Biochemist: The target is a Pseudomonas acetyltransferase.

Target sequence: MFNHGGTCGASQPSLIWQNQPTRPAADPLGSSDRHCWLMRRDLQGVHPINAAAGQPIRQGFAPEDAMQIHQLLILGYQNGGGSVTDFPTWLRSLHADPEFDPALCFSAWDESDLVGVMHCWTSAFIKDLVVHPRARRQGTALALLTHGFHAFGLRGEGWVDLKVMENNFDARRLYEKAGMRYVQRSAMTELDLA

Starting nanobody sequence: EVQLVESGGGVVQPGGSLRLSCAASGFTFSDMHMYWYRQAAGIERELIASITSNGYIRYVDSVKGRFTISRDNSENTMYLQMNSLRAEDTGLYYCAARDPRYHGRRGRQFYWGQGTLVTVSS

Here is the predicted structure of the unmutated complex.
């Protein structure tokens, strides 16, 4: 059983929403056959980025980018798997989190428009991974993941984890391509999804 | 019941040294990410150092080179060696712990100690 800090829904990366239903059927009153997976990329030293990516990824969290990041996260979570509060509340909560680290925030840009974002916790966990539909299938998500693996490798972490809904087949395929393996399957309830 | 008990605080002159300890029980210590926070009067509690379950260490700039965090998993204890102490290091020092295996939204469980007071005065 997961507590709020370990629930699959709210901490689940939202990667590819064009291939997902606009809203999964709700399972009433905390009974659900919905399942999620903890997936893990094992790290063996520093993961290279210069040979695999070619896509420019910006590392860091700039205050001037916060509004676009918030909007992209709202878009990415509109089909379930979590919720995003209003901008002032979200921003305060982000900075108050003891596991927030600007150096574990990554973004992809099409000129001045944000098209991808990945935010991680210092516990080597990918909290958010969202790619805008117009940047889908251009290697943006894999580039973001590769930068995260590199950063955690530099920190000496032995792995990087994320959670993904079992029925999110496109995201799971991406994570498999990124070298992640399945670790633990968990059932979810409606309380876990809130 | 999870408990974190800080000790080693006291009064010291500028340039002096103190060693803080955080004795932990109620969880598997070697699995935990461990943290030192400090709180000066009238100021928000601030993270100053952390050590992950796999030994990765981070410091804030204001303590780098002066403070050393360490852990002894066989004794379920984390330490903070504080050297070259300054008046601005005065405050209440808290031990904190987080189980990194629990992931999710805000409200991840952090365990907190009661704090140990460090006073640096001439």

Every structure and outcome here reflects a computed prediction, not a lab measurement.

In the first round, is Arg106Gln in the binder's CDR3 worth keeping?

Structural biologist: No, predicted binding declines. Arg106 has no consistent partner on the target, and the glutamine variant cannot be placed reliably, so the contacts don't explain the loss.

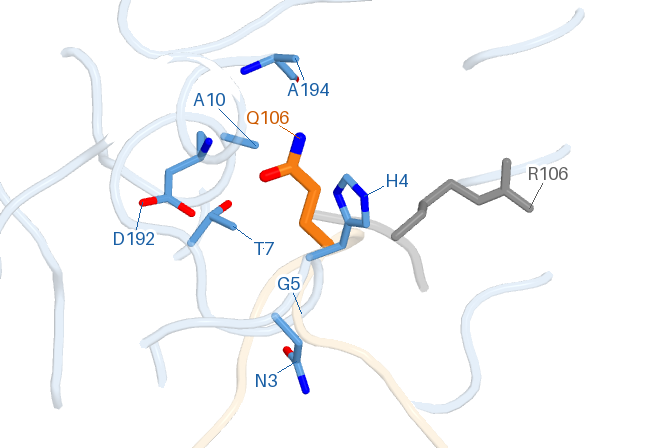
Arg106Gln overlaid on the baseline pose near target His4 and Asp192, with the old side chain gray, the new one orange and target residues blue. Only one of the repeated predictions is pictured each time, with dashes for its possible hydrogen bonds; a bond that most other predictions lack is treated as absent in the text.

Biochemist: How would you characterise Pro100Tyr, also in CDR3?

Structural biologist: Predicted binding is impaired. Pro100 rests against target Ser123, whereas the tyrosine variant finds no convincing pose. The loop may need proline's rigidity, or lack room for a large ring.

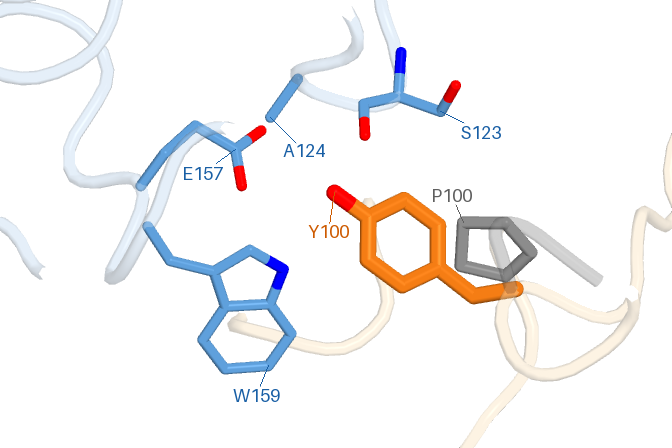
Pro100Tyr overlaid on the baseline pose near target Ser123 and Trp159.

Biochemist: Would Gly104Asp bind more weakly than the baseline, or more strongly?

Structural biologist: Much more strongly, by prediction, and it becomes the baseline. This CDR3 glycine grazes target Ser11; with aspartate, the pose shifts and the residue brushes target Lys163. Charge attraction or a less flexible loop could help, though so light a contact hardly explains the whole gain.

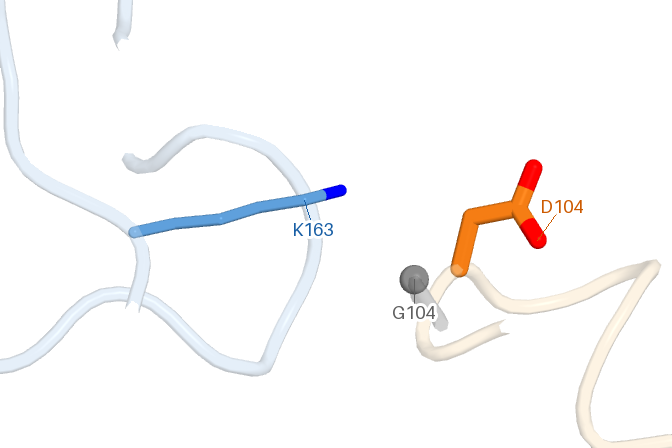
Gly104Asp beside target Lys163, with the old binder overlaid on the new pose.

Biochemist: Does Tyr56Arg, in CDR2, tighten or loosen the modelled complex?

Structural biologist: It loosens it. Tyr56 lies against target Arg155. Arginine, in a different pose, forms a salt bridge with target Glu157 and meets target Ser123 and Trp159 through packing and backbone hydrogen bonds. These new contacts apparently don't make up for losing the original arrangement.

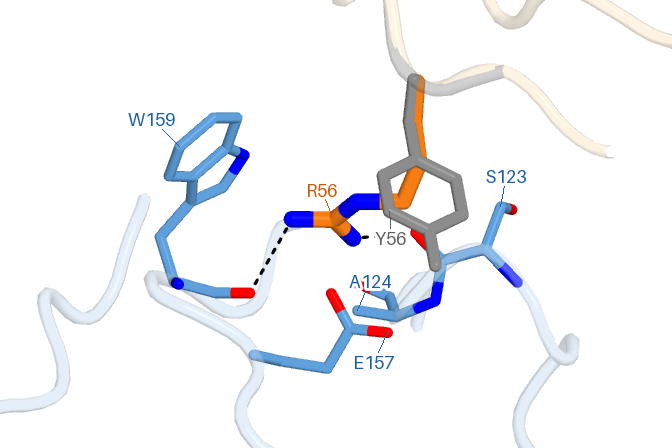
Tyr56Arg with target Ser123, Glu157 and Trp159, the old binder overlaid on the new pose.

Biochemist: Would His103Pro be worth adopting?

Structural biologist: No, expected binding falls sharply. His103 in CDR3 sits against Phe125 on a target strand, and no dependable pose emerges with proline. It removes the aromatic ring and restricts the backbone, either of which could matter.

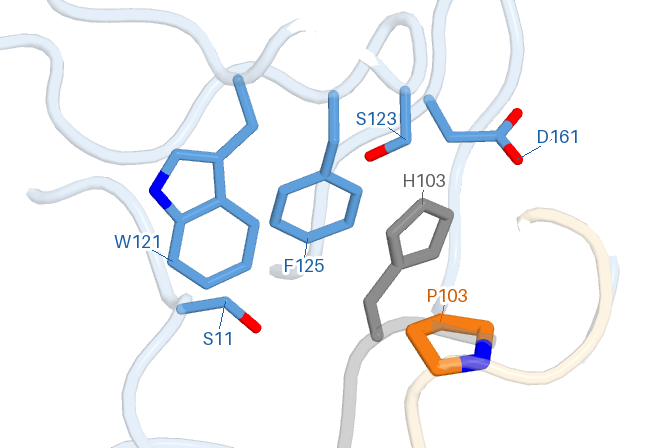
His103Pro overlaid on the baseline pose near target Trp121 and Phe125.

Biochemist: What is the outcome of the Tyr56Phe round?

Structural biologist: Poorer predicted binding. Phenylalanine still lies against target Arg155, as tyrosine does. Only the hydroxyl is missing, which suggests that this polar group contributes something beyond the ring's packing.

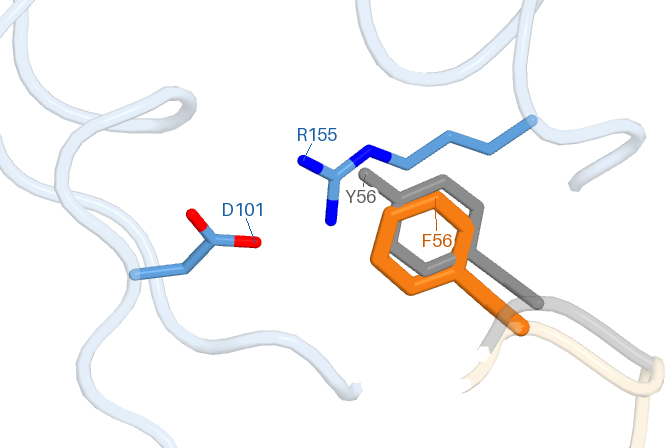
Tyr56Phe with target Asp101 and Arg155.

Biochemist: Would Arg108Ala make a weaker or a stronger binder?

Structural biologist: Far weaker, the prediction says. Arg108 in CDR3 forms salt bridges with target Asp97 and Glu99 and leans on target Trp121. Alanine keeps no lasting contact, and the binder sits differently. That acidic loop seems to need arginine's charge and reach.

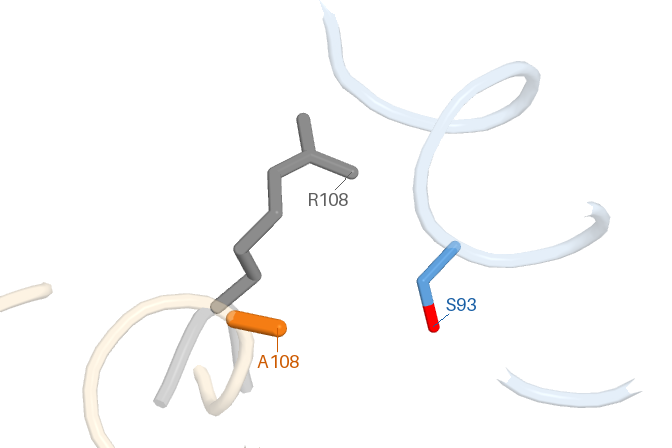
Arg108Ala with target Ser93, the old binder overlaid on the new pose.

Biochemist: Is the modelled complex tighter or looser with Tyr56Leu?

Structural biologist: Much looser. The ring's packing against target Arg155 gives way to an uncertain pose. Leucine is hydrophobic, but probably cannot replace a flat aromatic face beside an arginine.

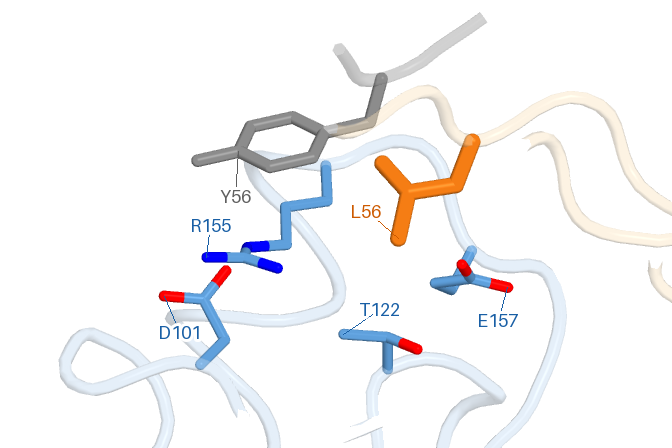
Tyr56Leu with target Asp101, Thr122, Arg155 and Glu157.

Biochemist: And is Tyr56Ile a mutation to keep?

Structural biologist: No, computed binding drops steeply. Again, no reliable arrangement replaces the contact with target Arg155. Isoleucine branches differently from leucine, but both lack the ring and hydroxyl, which is the likelier problem.

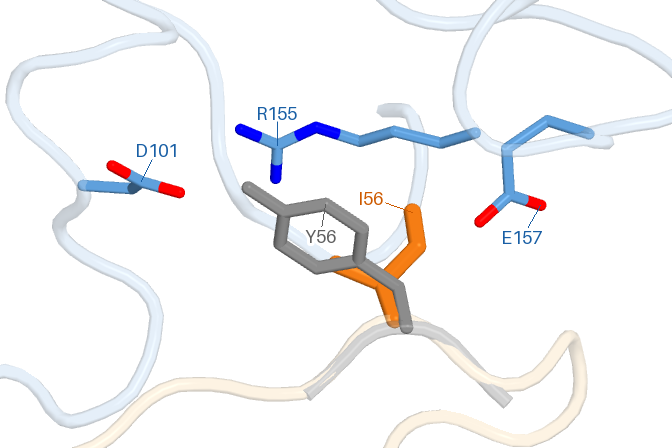
Tyr56Ile overlaid on the baseline pose near target Asp101 and Arg155.

Biochemist: How does Asn54Lys, in CDR2, affect binding?

Structural biologist: Predicted binding improves, so it joins Gly104Asp in the baseline. Asn54 hydrogen-bonds to target Glu157, while lysine packs against that residue instead. A positive charge near the glutamate plausibly helps, although no salt bridge appears.

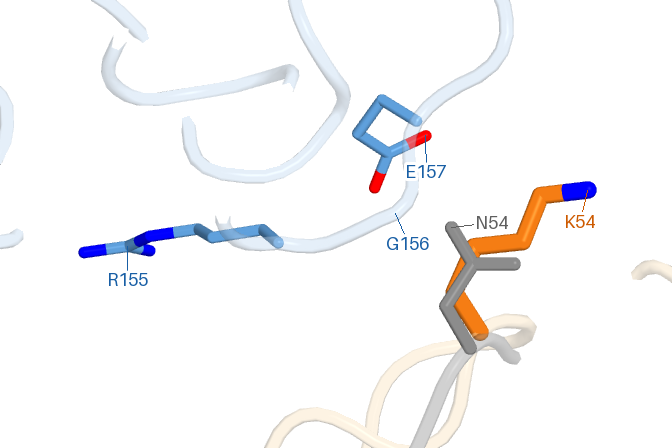
Asn54Lys with target Arg155, Gly156 and Glu157.

Biochemist: Would Phe110Leu bind more weakly or more strongly than that baseline?

Structural biologist: More strongly in the model, and it is carried forward too. Phe110 in CDR3 presses on target Pro98; leucine only skims it, and the pose shifts. The smaller side chain may let the binder settle better elsewhere, but the local contact doesn't explain the gain.

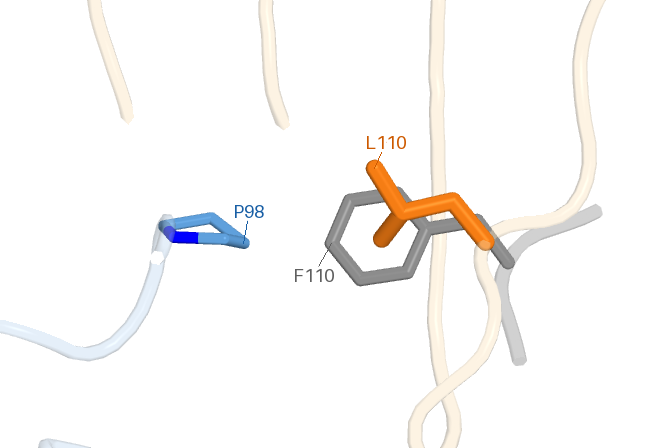
Phe110Leu beside target Pro98.

Biochemist: Does Arg98Leu tighten or loosen things?

Structural biologist: Neither; modelled binding is about the same, and the baseline keeps arginine. Leucine at this CDR3 position preserves the packing against target Glu99 but gives up the salt bridge. Binder Leu47 also loses contact with target Pro98. This particular salt bridge therefore seems dispensable.

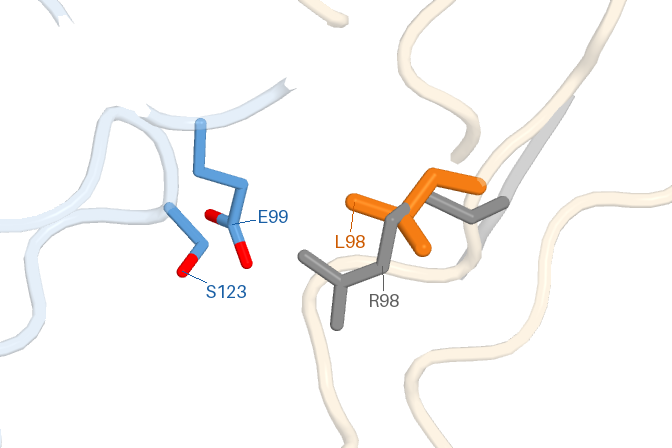
Arg98Leu with target Glu99 and Ser123.

Biochemist: If His103Gln were adopted, would it earn its place?

Structural biologist: No, binding is predicted to decline. Glutamine retains histidine's contact with target Phe125, and adds packing against target Trp121 and a hydrogen bond to target Ser123. Histidine's ring may simply suit this aromatic patch better than a flexible amide does.

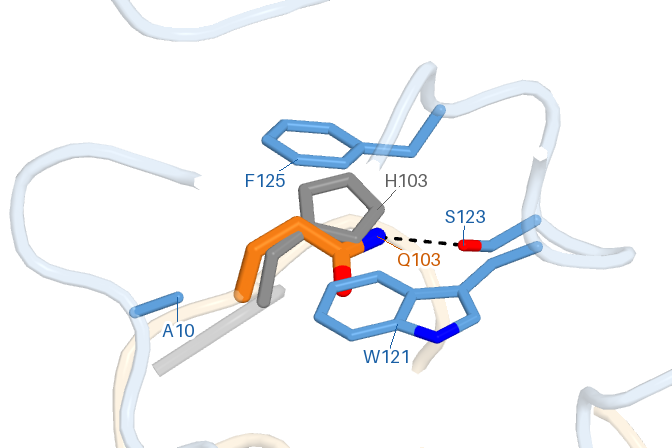
His103Gln with target Trp121, Ser123 and Phe125.

Biochemist: How would you describe the Thr52Gln round?

Structural biologist: Severely impaired binding, as computed. Thr52 in CDR2 just reaches target Thr122, and glutamine also grazes target Arg155 and Glu157. Elsewhere, binder Arg108 loses its salt bridge to target Glu99. The longer side chain may disturb the fit enough to affect CDR3.

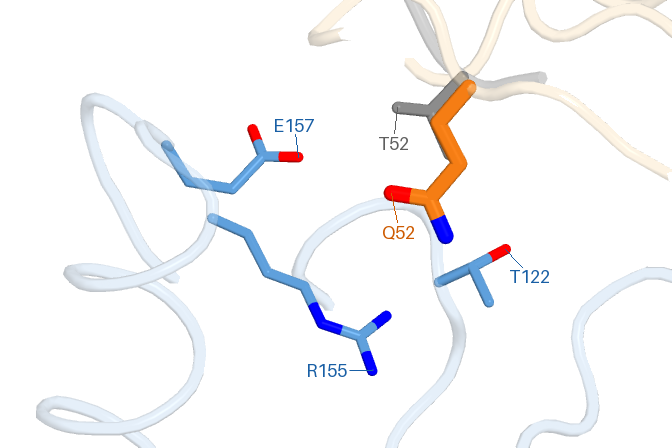
Thr52Gln with target Thr122, Arg155 and Glu157.

Biochemist: Would Tyr56Asp be weaker or stronger than the baseline?

Structural biologist: It is expected to be far weaker. In this baseline, Tyr56 both packs against target Arg155 and hydrogen-bonds to it, while the aspartate variant has no well-defined pose. An opposite charge is apparently no substitute for tyrosine's ring and reach.

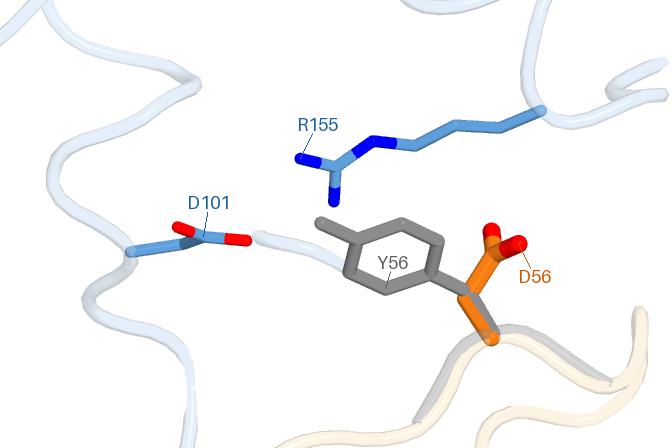
Tyr56Asp overlaid on the baseline pose near target Asp101 and Arg155.

Biochemist: Which design ranks best overall?

Structural biologist: Asn54Lys+Gly104Asp+Phe110Leu, which has a confidently modelled interface and is predicted to bind far better than the start.

Its sequence: EVQLVESGGGVVQPGGSLRLSCAASGFTFSDMHMYWYRQAAGIERELIASITSKGYIRYVDSVKGRFTISRDNSENTMYLQMNSLRAEDTGLYYCAARDPRYHDRRGRQLYWGQGTLVTVSS

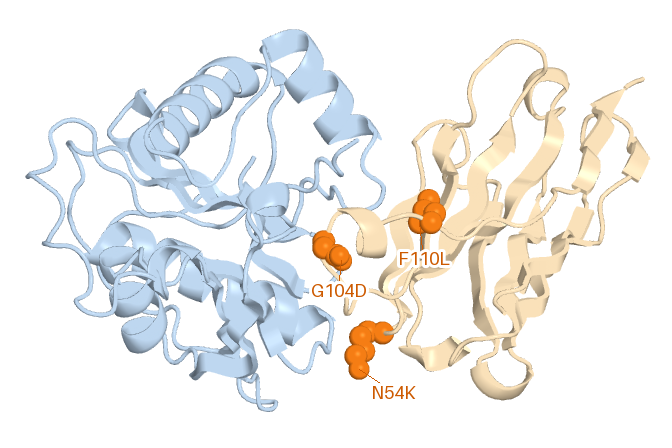
The whole final complex, with the target pale blue, the binder pale orange and the side chains of Asn54Lys+Gly104Asp+Phe110Leu as orange spheres.

Biochemist: So what does this target want from a binder?

Structural biologist: The predictions favor three binder anchors: Tyr56, with ring and hydroxyl, against target Arg155; Arg108 bridging target Asp97 and Glu99; and His103 against target Phe125. Binder Arg58 also forms a salt bridge with target Asp101, though no mutation tests its value.

Around those anchors, they favor aspartate at binder position 104, lysine at 54 beside target Glu157, and leucine over phenylalanine at 110. Binder Thr52, Pro100 and Arg106 fare better than their replacements, while position 98 tolerates leucine.

They argue against extra bulk at binder positions 52 and 100, proline at 103, shortening Arg108, and trading an anchoring ring for a side chain merely because it touches more of the target.